# Changing a minibinder against an AbiEi antitoxin

The target was an AbiEi antitoxin, a transcriptional regulator from the Microgenomates group: MKNLTYSLNKLPQTVFTTREIALILGETNSDIVKSKINYYVKRGEIFALRRGMYAKDSTFSECEMITKLYTPSYISFETILSKNGVVFQYDSRIHAASYLTREITVGTIKIYYKKIKAEILTNPMGIGYENYFPEATVERAFLDTIYCYGKRQFDNVEPIDFEKCEDMLSIYEEKITKEDIQSYAHNK

The starting design was this 94-residue minibinder: GIEVEVIVLSNASIEEIKEALKKAIEELKKMAKDENLSEEEREFAKIMALYIKNNLGQNAKENKGMLKKLRALGIIPAKDSGKTEEVVFYFTMQ

Predicted starting complex, target first:
């Protein structure tokens, strides 16, 4: 019998669902899978984040959890804008775009999902997976914010490549115009 | 909730994986119109079908990106038996 901890440590992900663990174990019986998971959780070898979702250690990626909890989704909005120095206001919530609007807390992690139009949500432009979860580029997050919340002032637009913004305008049809983008670029 | 599972062998070609994903899209499209499902379940099926469709690779570079994106949705290697393994794609509504 393979040690689950050993198997998980070979994988780059840090967060796994019950279903994923079942596949890693090669076990089709859900009661057996749950019993095995409980065994490893009680030994402190994996960590229960919530029912059906487990971390391989205490340093798991919160954004992996967030984007697996409601799928499809991607990290965007204030979370990405703040990370890139575009906005300075602190928000303790991690913001994601998804198919529903929901505010939830898992442990100490506060999460805000914002519903966005399906055609935008599912468009791959400006969405990266380098950190093993879907994450907007600063340009995609900037456009998502304007789309969902309207034009607004930002603390620092220097990190934004406005040519990339223009290349992605078709994602939003006519809702964001080239002129909208150029007004921000002139304030750079 | 609903769930669609797609299983292919680890030695499956990229084109075989794409074909399996196209079949999953058709299954999701049928679920999007299934009167026995809730409105939320039908909307989710529509969104997931569109997500898979929009992320199918058109060239070698996009194919590599396609697999990474789909793996973020819960794709993991099947049990290592020392031989051909299964690669699984999950599309689950929570």
């Amino acid at each position: 019998m393979k040690n689950l901890t050993y198997s998980l440590n070979k994988l780059p992900q840090t967060v796994f669902t019950t279903r994923e663990i079942a596949l890693i174990l090669g076990e089709t019986n859900s009661d057996i899978v749950k019993s095995k998971i409980n065994y490893y959780v009680k030994r402190g070898e994996i960590f229960a984040l919530r029912r059906g979702m487990y971390a391989k250690d205490s340093t798991f990626s919160e954004c992996e959890m967030i984007t697996k909890l409601y799928t499809p989704s991607y990290i965007s909005f204030e979370t990405i804008l703040s990370k890139n120095g575009v906005v300075f206001q602190y928000d303790s919530r991690i913001h994601a775009a998804s198919y529903l609007t929901r505010e939830i807390t898992v442990g100490t992690i506060k999460i805000y999902y914002k519903k966005i139009k399906a055609e935008i949500l599912t468009n791959p432009m400006g969405i990266g997976y380098e950190n093993y979860f879907p994450e907007a580029t600063v340009e995609r997050a900037f456009l998502d914010t304007i789309y969902c919340y309207g034009k607004r002032q930002f603390d620092n637009v220097e990190p934004i490549d406005f040519e990339k913004c223009e290349d992605m305008l078709s994602i939003y049809e006519e809702k964001i115009t080239k002129e909208d983008i150029q007004s921000y670029a002139h304030n750079k | 909730g609903i769930e669609v599972e797609v299983i292919v062998l680890s030695n499956a070609s990229i084109e075989e994986i794409k074909e399996a994903l196209k079949k999953a899209i058709e299954e999701l499209k049928k679920m999007a119109k299934d009167e026995n499902l809730s409105e939320e379940e039908r909307e989710f099926a529509k969104i997931m079908a569109l997500y898979i469709k929009n992320n199918l690779g058109q060239n070698a570079k996009e194919n590599k990106g396609m697999l990474k994106k789909l793996r973020a949705l819960g794709i993991i290697p099947a049990k290592d038996s020392g031989k051909t393994e299964e690669v699984v794609f999950y599309f689950t509504m929570q």

In the starting model, the binder's second helix lay across target Thr71, Pro72, Tyr99 and Thr122. Its third helix met target Tyr129 and Tyr132, while its strands reached target Arg19 and Leu23. Nobody measured binding: every structure and outcome here is a computed prediction.

## p.Met48Gln

This mutant scored above the starting design and became the running best. In the binder's second helix, Met48 had rested against target Thr71 and Pro72. Glutamine instead hydrogen-bonded to the Thr71 backbone, plausibly a good use of its amide. The binder also repositioned, gaining a salt bridge from its Lys46 to target Glu119 but losing the hydrogen bond from its Tyr51 to target Tyr129.

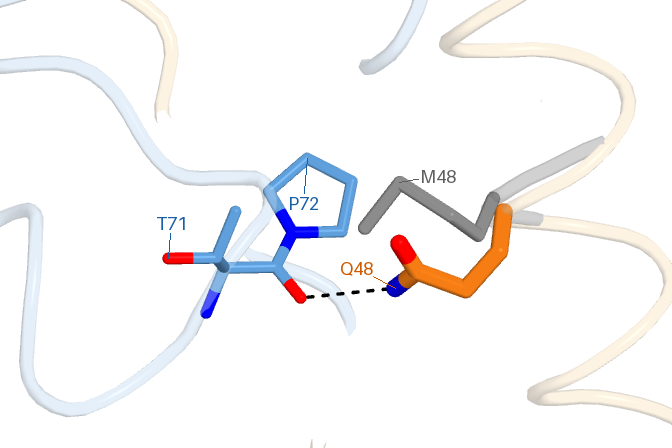
p.Met48Gln beside target Thr71 and Pro72, with the old side chain gray, the new one orange and target residues blue. In every panel, a dashed line is a polar contact in that particular model; the text goes by what most predictions agree on, which may be fewer bonds.

## p.Phe44Trp

The mutant scored below the running best and was dropped. Like phenylalanine, tryptophan at this second-helix position touched target Tyr99, and it added a hydrogen bond to the target's Thr71 backbone. But the binder moved, losing its Gln48 bond to that same backbone and its Lys46 salt bridge, perhaps a poor exchange.

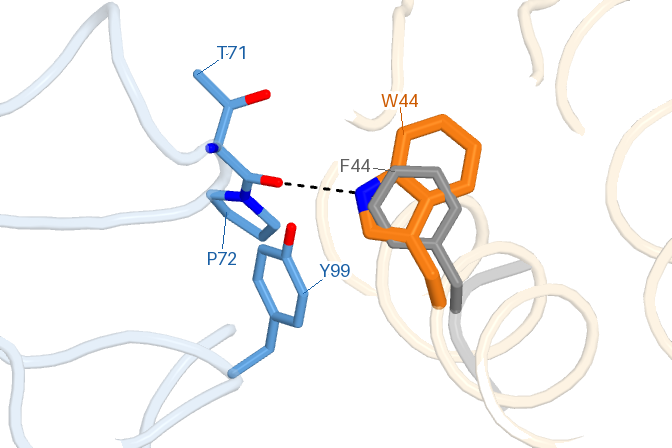
p.Phe44Trp with target Thr71, Pro72 and Tyr99.

## p.Glu5Asp/p.Phe44Asp/p.Glu86Phe

Together, these changes scored far below the running best. Binder position 5 stayed off the interface, and Phe86, in the second strand, leaned more fully on target Leu23. Binder Asp44 gave up target Tyr99. Replacing an aromatic ring with a short acid may have hurt, though the three effects could not be separated.

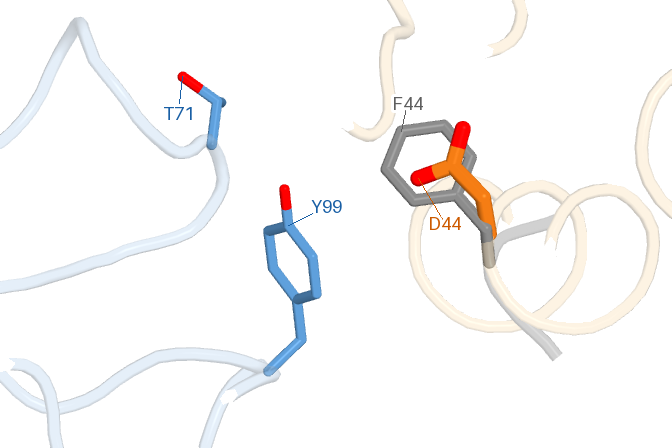
p.Phe44Asp with target Thr71 and Tyr99.

## p.Lys79Trp

This change scored above the running best and was carried forward. Binder Lys79, in a loop, had only grazed target Leu11. Tryptophan settled against target Leu23, as did binder Val87, suggesting that this leucine rewarded nonpolar cover.

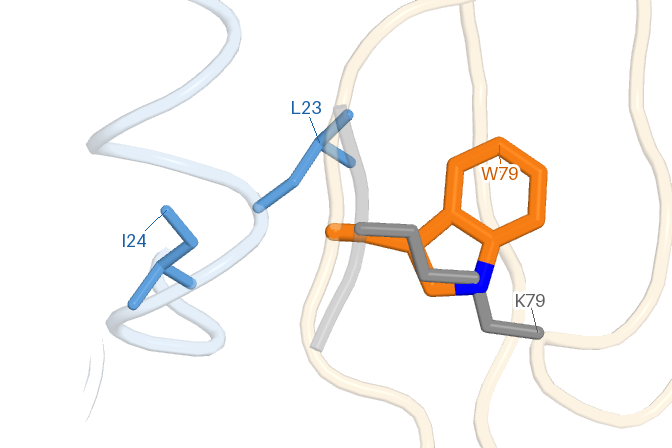
p.Lys79Trp near target Leu23 and Ile24.

## p.Lys46Ala

The mutant scored level with the running best and was not kept. Alanine removed the second helix's salt bridge to target Glu119, but binder Glu43 formed another with target Lys115, which may have compensated.

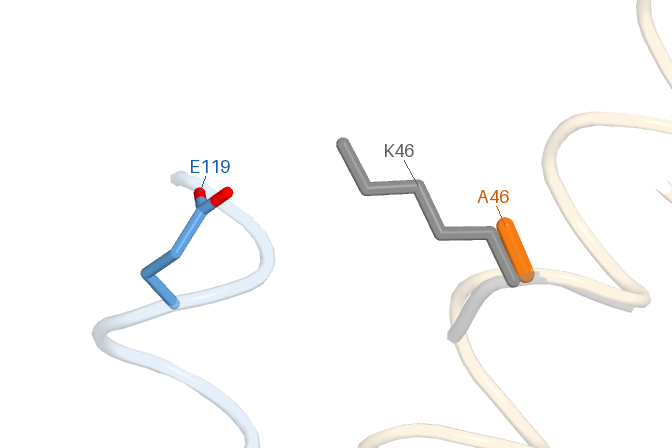
p.Lys46Ala opposite target Glu119.

## p.Phe44Gln/p.Lys68Gln/p.Lys69Ser

This combination scored far below the running best. Binder Gln44 lost target Tyr99. In the third helix, both lysines had lain against target Tyr129, with Lys68 also reaching target Glu130 and Tyr132. After the binder moved, its Gln68 had only a hydrogen bond to the target's Ile127 backbone, and its Ser69 had no lasting partner. Uncovering several tyrosines at once was probably costly.

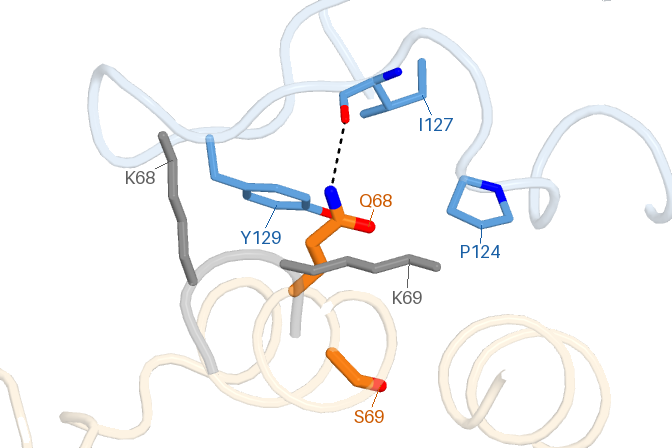
p.Lys68Gln and p.Lys69Ser near target Pro124, Ile127 and Tyr129, with the old binder superimposed on the new pose.

## p.Lys69Arg

Scoring neither above nor below the running best, this mutant was set aside. Arginine kept the contact with target Tyr129, as might be expected when one long, positive side chain replaces another beside a ring.

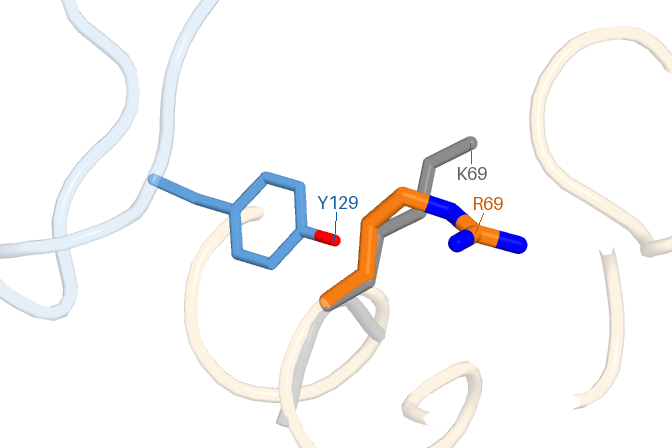
p.Lys69Arg with target Tyr129.

## p.Tyr51Thr/p.Ala72Leu/p.Tyr90Gln

These three changes scored below the running best. Binder Leu72, in the third helix, still met target Tyr129 and Tyr132, and binder Gln90, in the second strand, still met target Arg19. In the second helix, Tyr51 had covered target Thr71, Pro72 and Thr122, whereas threonine only brushed the last two. Binder Asn54 also lost a hydrogen bond to Thr122. That thinner coverage was a possible cause, although no change was isolated.

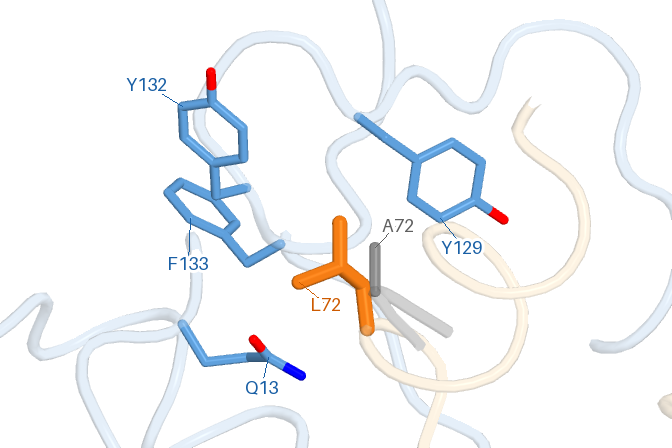
p.Ala72Leu among target Gln13, Tyr129, Tyr132 and Phe133.

## p.Tyr51Phe

Removing this one hydroxyl gave a mutant that scored far below the running best. The ring still touched target Pro72 and Thr122 but lost Thr71, and the backbone of binder Ala78 lost its hydrogen bond to target Glu20. The hydroxyl apparently mattered, but Tyr51 had no hydrogen bond to the target in the running best, so the contacts left the size of the drop unexplained.

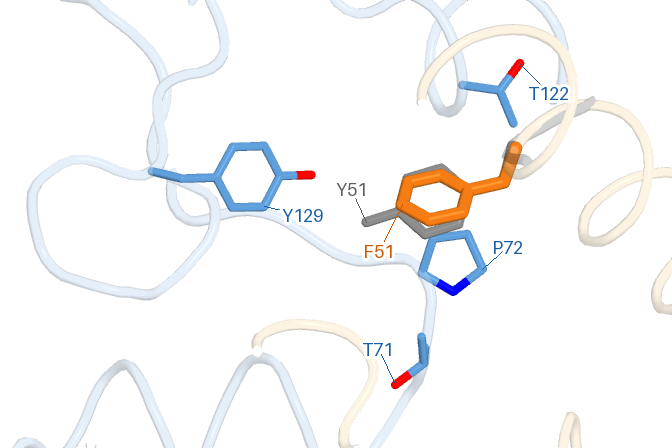
p.Tyr51Phe with target Thr71, Pro72, Thr122 and Tyr129.

## p.Gln48Glu/p.Lys68Leu/p.Ala72Asp

The triple mutant scored far below the running best. Binder Glu48 lost the bond to the target's Thr71 backbone; a carboxylate, unlike an amide, normally cannot donate a hydrogen bond. Binder Leu68 and Asp72 both let go of target Tyr129 and Tyr132, and the binder shifted. Acids may have suited these surfaces poorly, though the leucine could also have contributed.

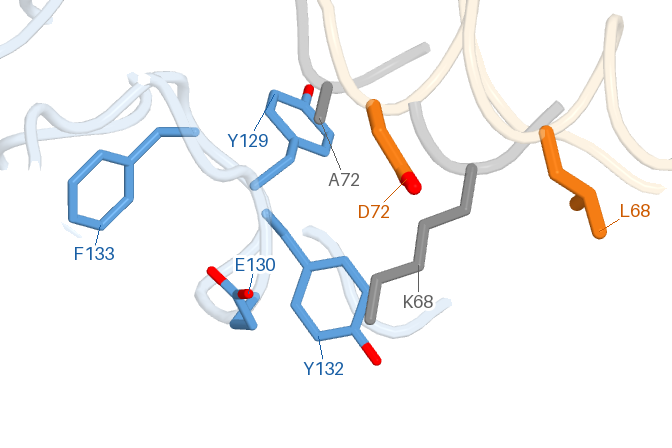
p.Ala72Asp and p.Lys68Leu near target Tyr129, Glu130, Tyr132 and Phe133.

## p.Leu50Met

This change scored about even with the running best and was not adopted. In the second helix, flexible methionine kept leucine's contact with target Thr122 and extended to target Ala118 and Glu119. Binder Ile47 meanwhile lost target Tyr99, possibly cancelling any gain.

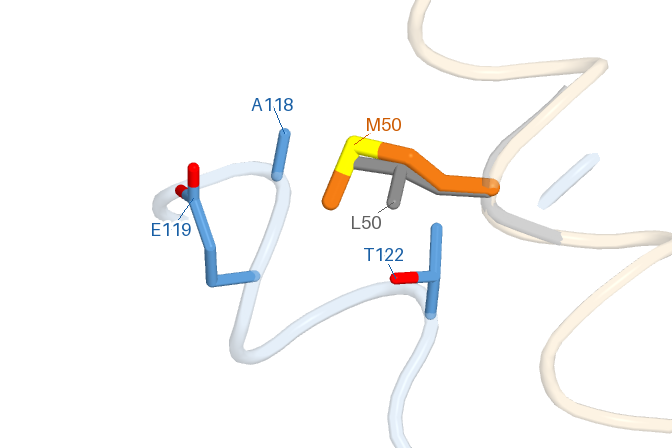
p.Leu50Met with target Ala118, Glu119 and Thr122.

## p.Val88Thr

The score was essentially unchanged, so the running best stood. Binder Val88, in the second strand, had only skimmed target Arg19 and Leu23, and threonine skimmed Leu23 alone. A similarly shaped side chain at the rim presumably had little to disturb.

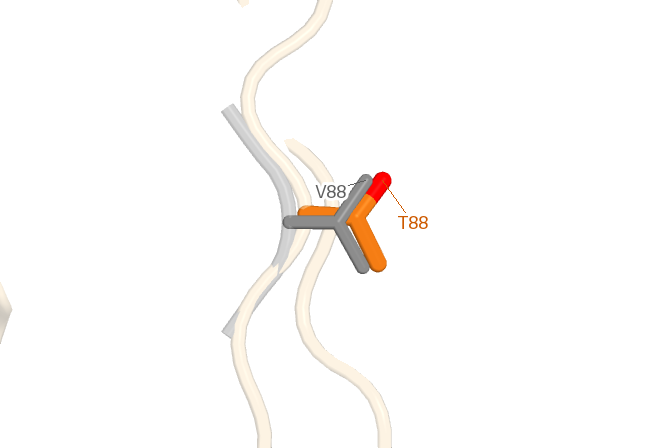
p.Val88Thr, with no target residue near enough to be drawn.

## p.Phe44Trp/p.Ala78Pro/p.Asp80Leu

This mutant scored above the running best and replaced it. In the binder's loop, Pro78 traded alanine's backbone hydrogen bond to target Glu20 for contacts with target Leu11, Gln13, Phe16 and Glu20. Binder Asp80 had hardly reached target Ile24, whereas leucine nestled against target Ser7, Lys10 and Leu11. Binder Trp44 again touched target Tyr99 and bonded to the Thr71 backbone, while binder Gln48 lost its bond there. Because tryptophan alone had lowered an earlier design's score, the added nonpolar loop contacts were a plausible, unproven source of the gain.

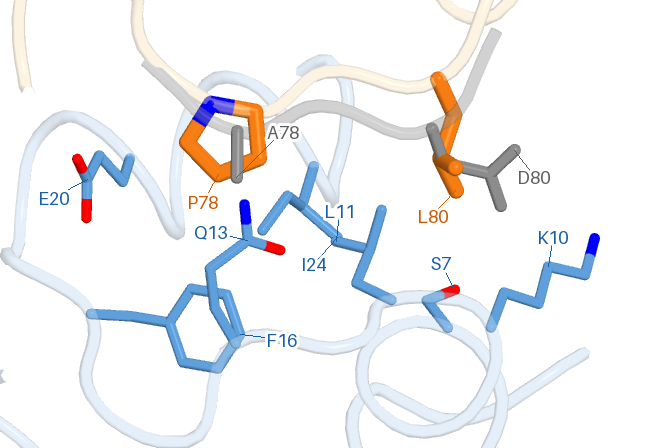
p.Ala78Pro and p.Asp80Leu with target Ser7, Lys10, Leu11, Gln13, Phe16 and Glu20.

## p.Leu56Phe

The mutant scored far below the running best. Neither side chain at this loop position held onto the target, so direct contacts offered no explanation. The larger ring may have disturbed the binder itself: elsewhere some hydrogen bonds appeared, while the Lys46 salt bridge and binder Leu73's contact with target Pro134 vanished.

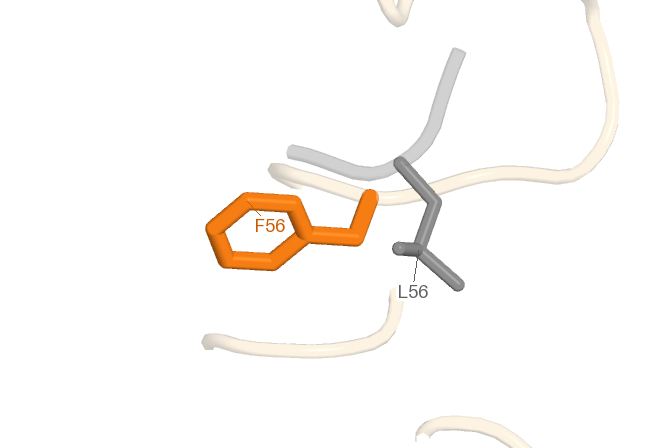
p.Leu56Phe, too far from the target for any of its residues to be drawn.

## p.Gln48Met

Restoring methionine scored on a par with the running best, and glutamine stayed. Binder Gln48 had by then been only lightly touching target Thr71 and Pro72, and methionine lay against both more closely. With binder Trp44 supplying the backbone hydrogen bond, glutamine's earlier advantage had presumably gone.

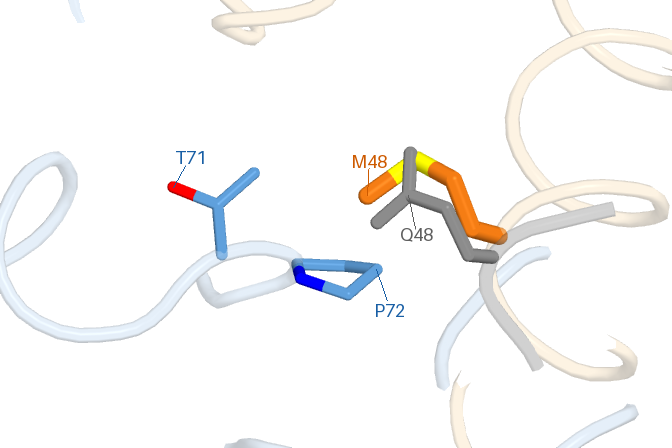
p.Gln48Met beside target Thr71 and Pro72.

## p.Trp79Lys/p.Thr84Leu/p.Met93Gln

These loop changes scored far below the running best. Binder Trp79 had lightly touched target Leu23, binder Thr84 had sat against target Gly26, and binder Met93 had grazed target Tyr99. None of the replacements kept a stable contact, and the binder moved. The loss fitted the earlier preference for tryptophan over lysine, but could not be assigned to that change alone.

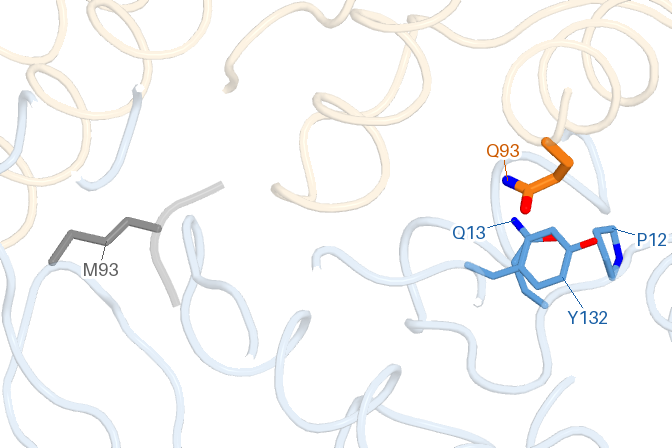
p.Met93Gln near target Pro12, Gln13 and Tyr132, with the old binder superimposed on the new pose.

## p.Ile14Lys/p.Lys22Arg/p.Tyr51Phe

This mutant scored far below the running best. Binder positions 14 and 22, in the first helix, were away from the target before and after. Binder Phe51 kept target Pro72 and Thr122, yet the binder moved and lost contacts with target Glu119, Pro134 and Leu23. The result echoed p.Tyr51Phe alone, although the other changes might have unsettled the fold.

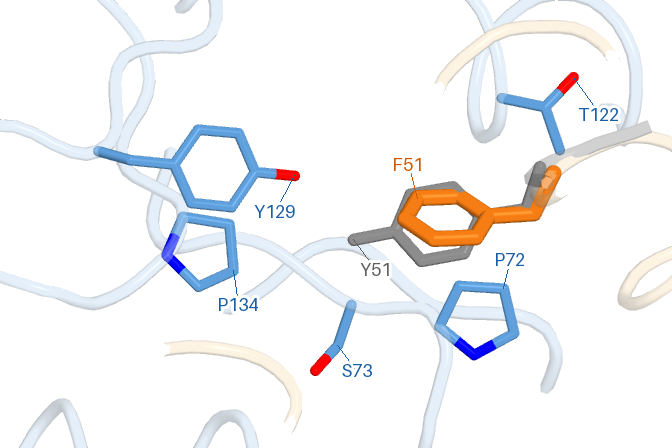
p.Tyr51Phe with target Pro72, Ser73, Thr122, Tyr129 and Pro134.

## The final design and the target's preferences

The overall best carried p.Phe44Trp/p.Met48Gln/p.Ala78Pro/p.Lys79Trp/p.Asp80Leu. It scored far above the start, with a confidently predicted interface, and read: GIEVEVIVLSNASIEEIKEALKKAIEELKKMAKDENLSEEEREWAKIQALYIKNNLGQNAKENKGMLKKLRALGIIPPWLSGKTEEVVFYFTMQ

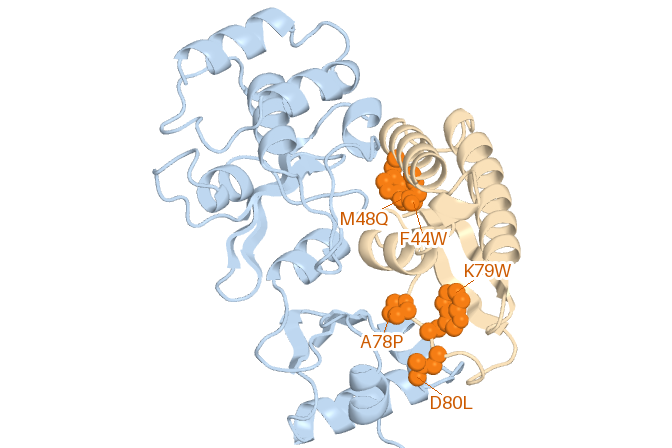
The final complex, with the target pale blue, the binder pale orange and side chains that differ from the start as orange spheres.

Along the binder's second helix, the predictions favored an aromatic residue at 44 against target Tyr99, and specifically tyrosine at 51 over target Pro72 and Thr122. Binder Ile47 and Leu50 added nonpolar cover, and binder Asn54 hydrogen-bonded to target Thr122. Both improved designs with Phe44, and the final one with Trp44, offered the target's Thr71 backbone a hydrogen bond, from either binder Gln48 or Trp44.

At target Tyr129 and Tyr132, the predictions favored keeping binder Lys68, lysine or arginine at 69, and an uncharged residue such as alanine at 72. Near target Leu11, Phe16 and Leu23, they favored a largely nonpolar binder loop of Pro78, Trp79 and Leu80. Binder positions 46, 50 and 88 tolerated the substitutions tried.

The predictions argued against replacing binder Tyr51 and against phenylalanine at binder position 56, even though it lay off the interface. Less certainly, since these came only in combinations, they disfavored acids at binder positions 44, 48 and 72, and any set of changes that uncovered the target's tyrosines.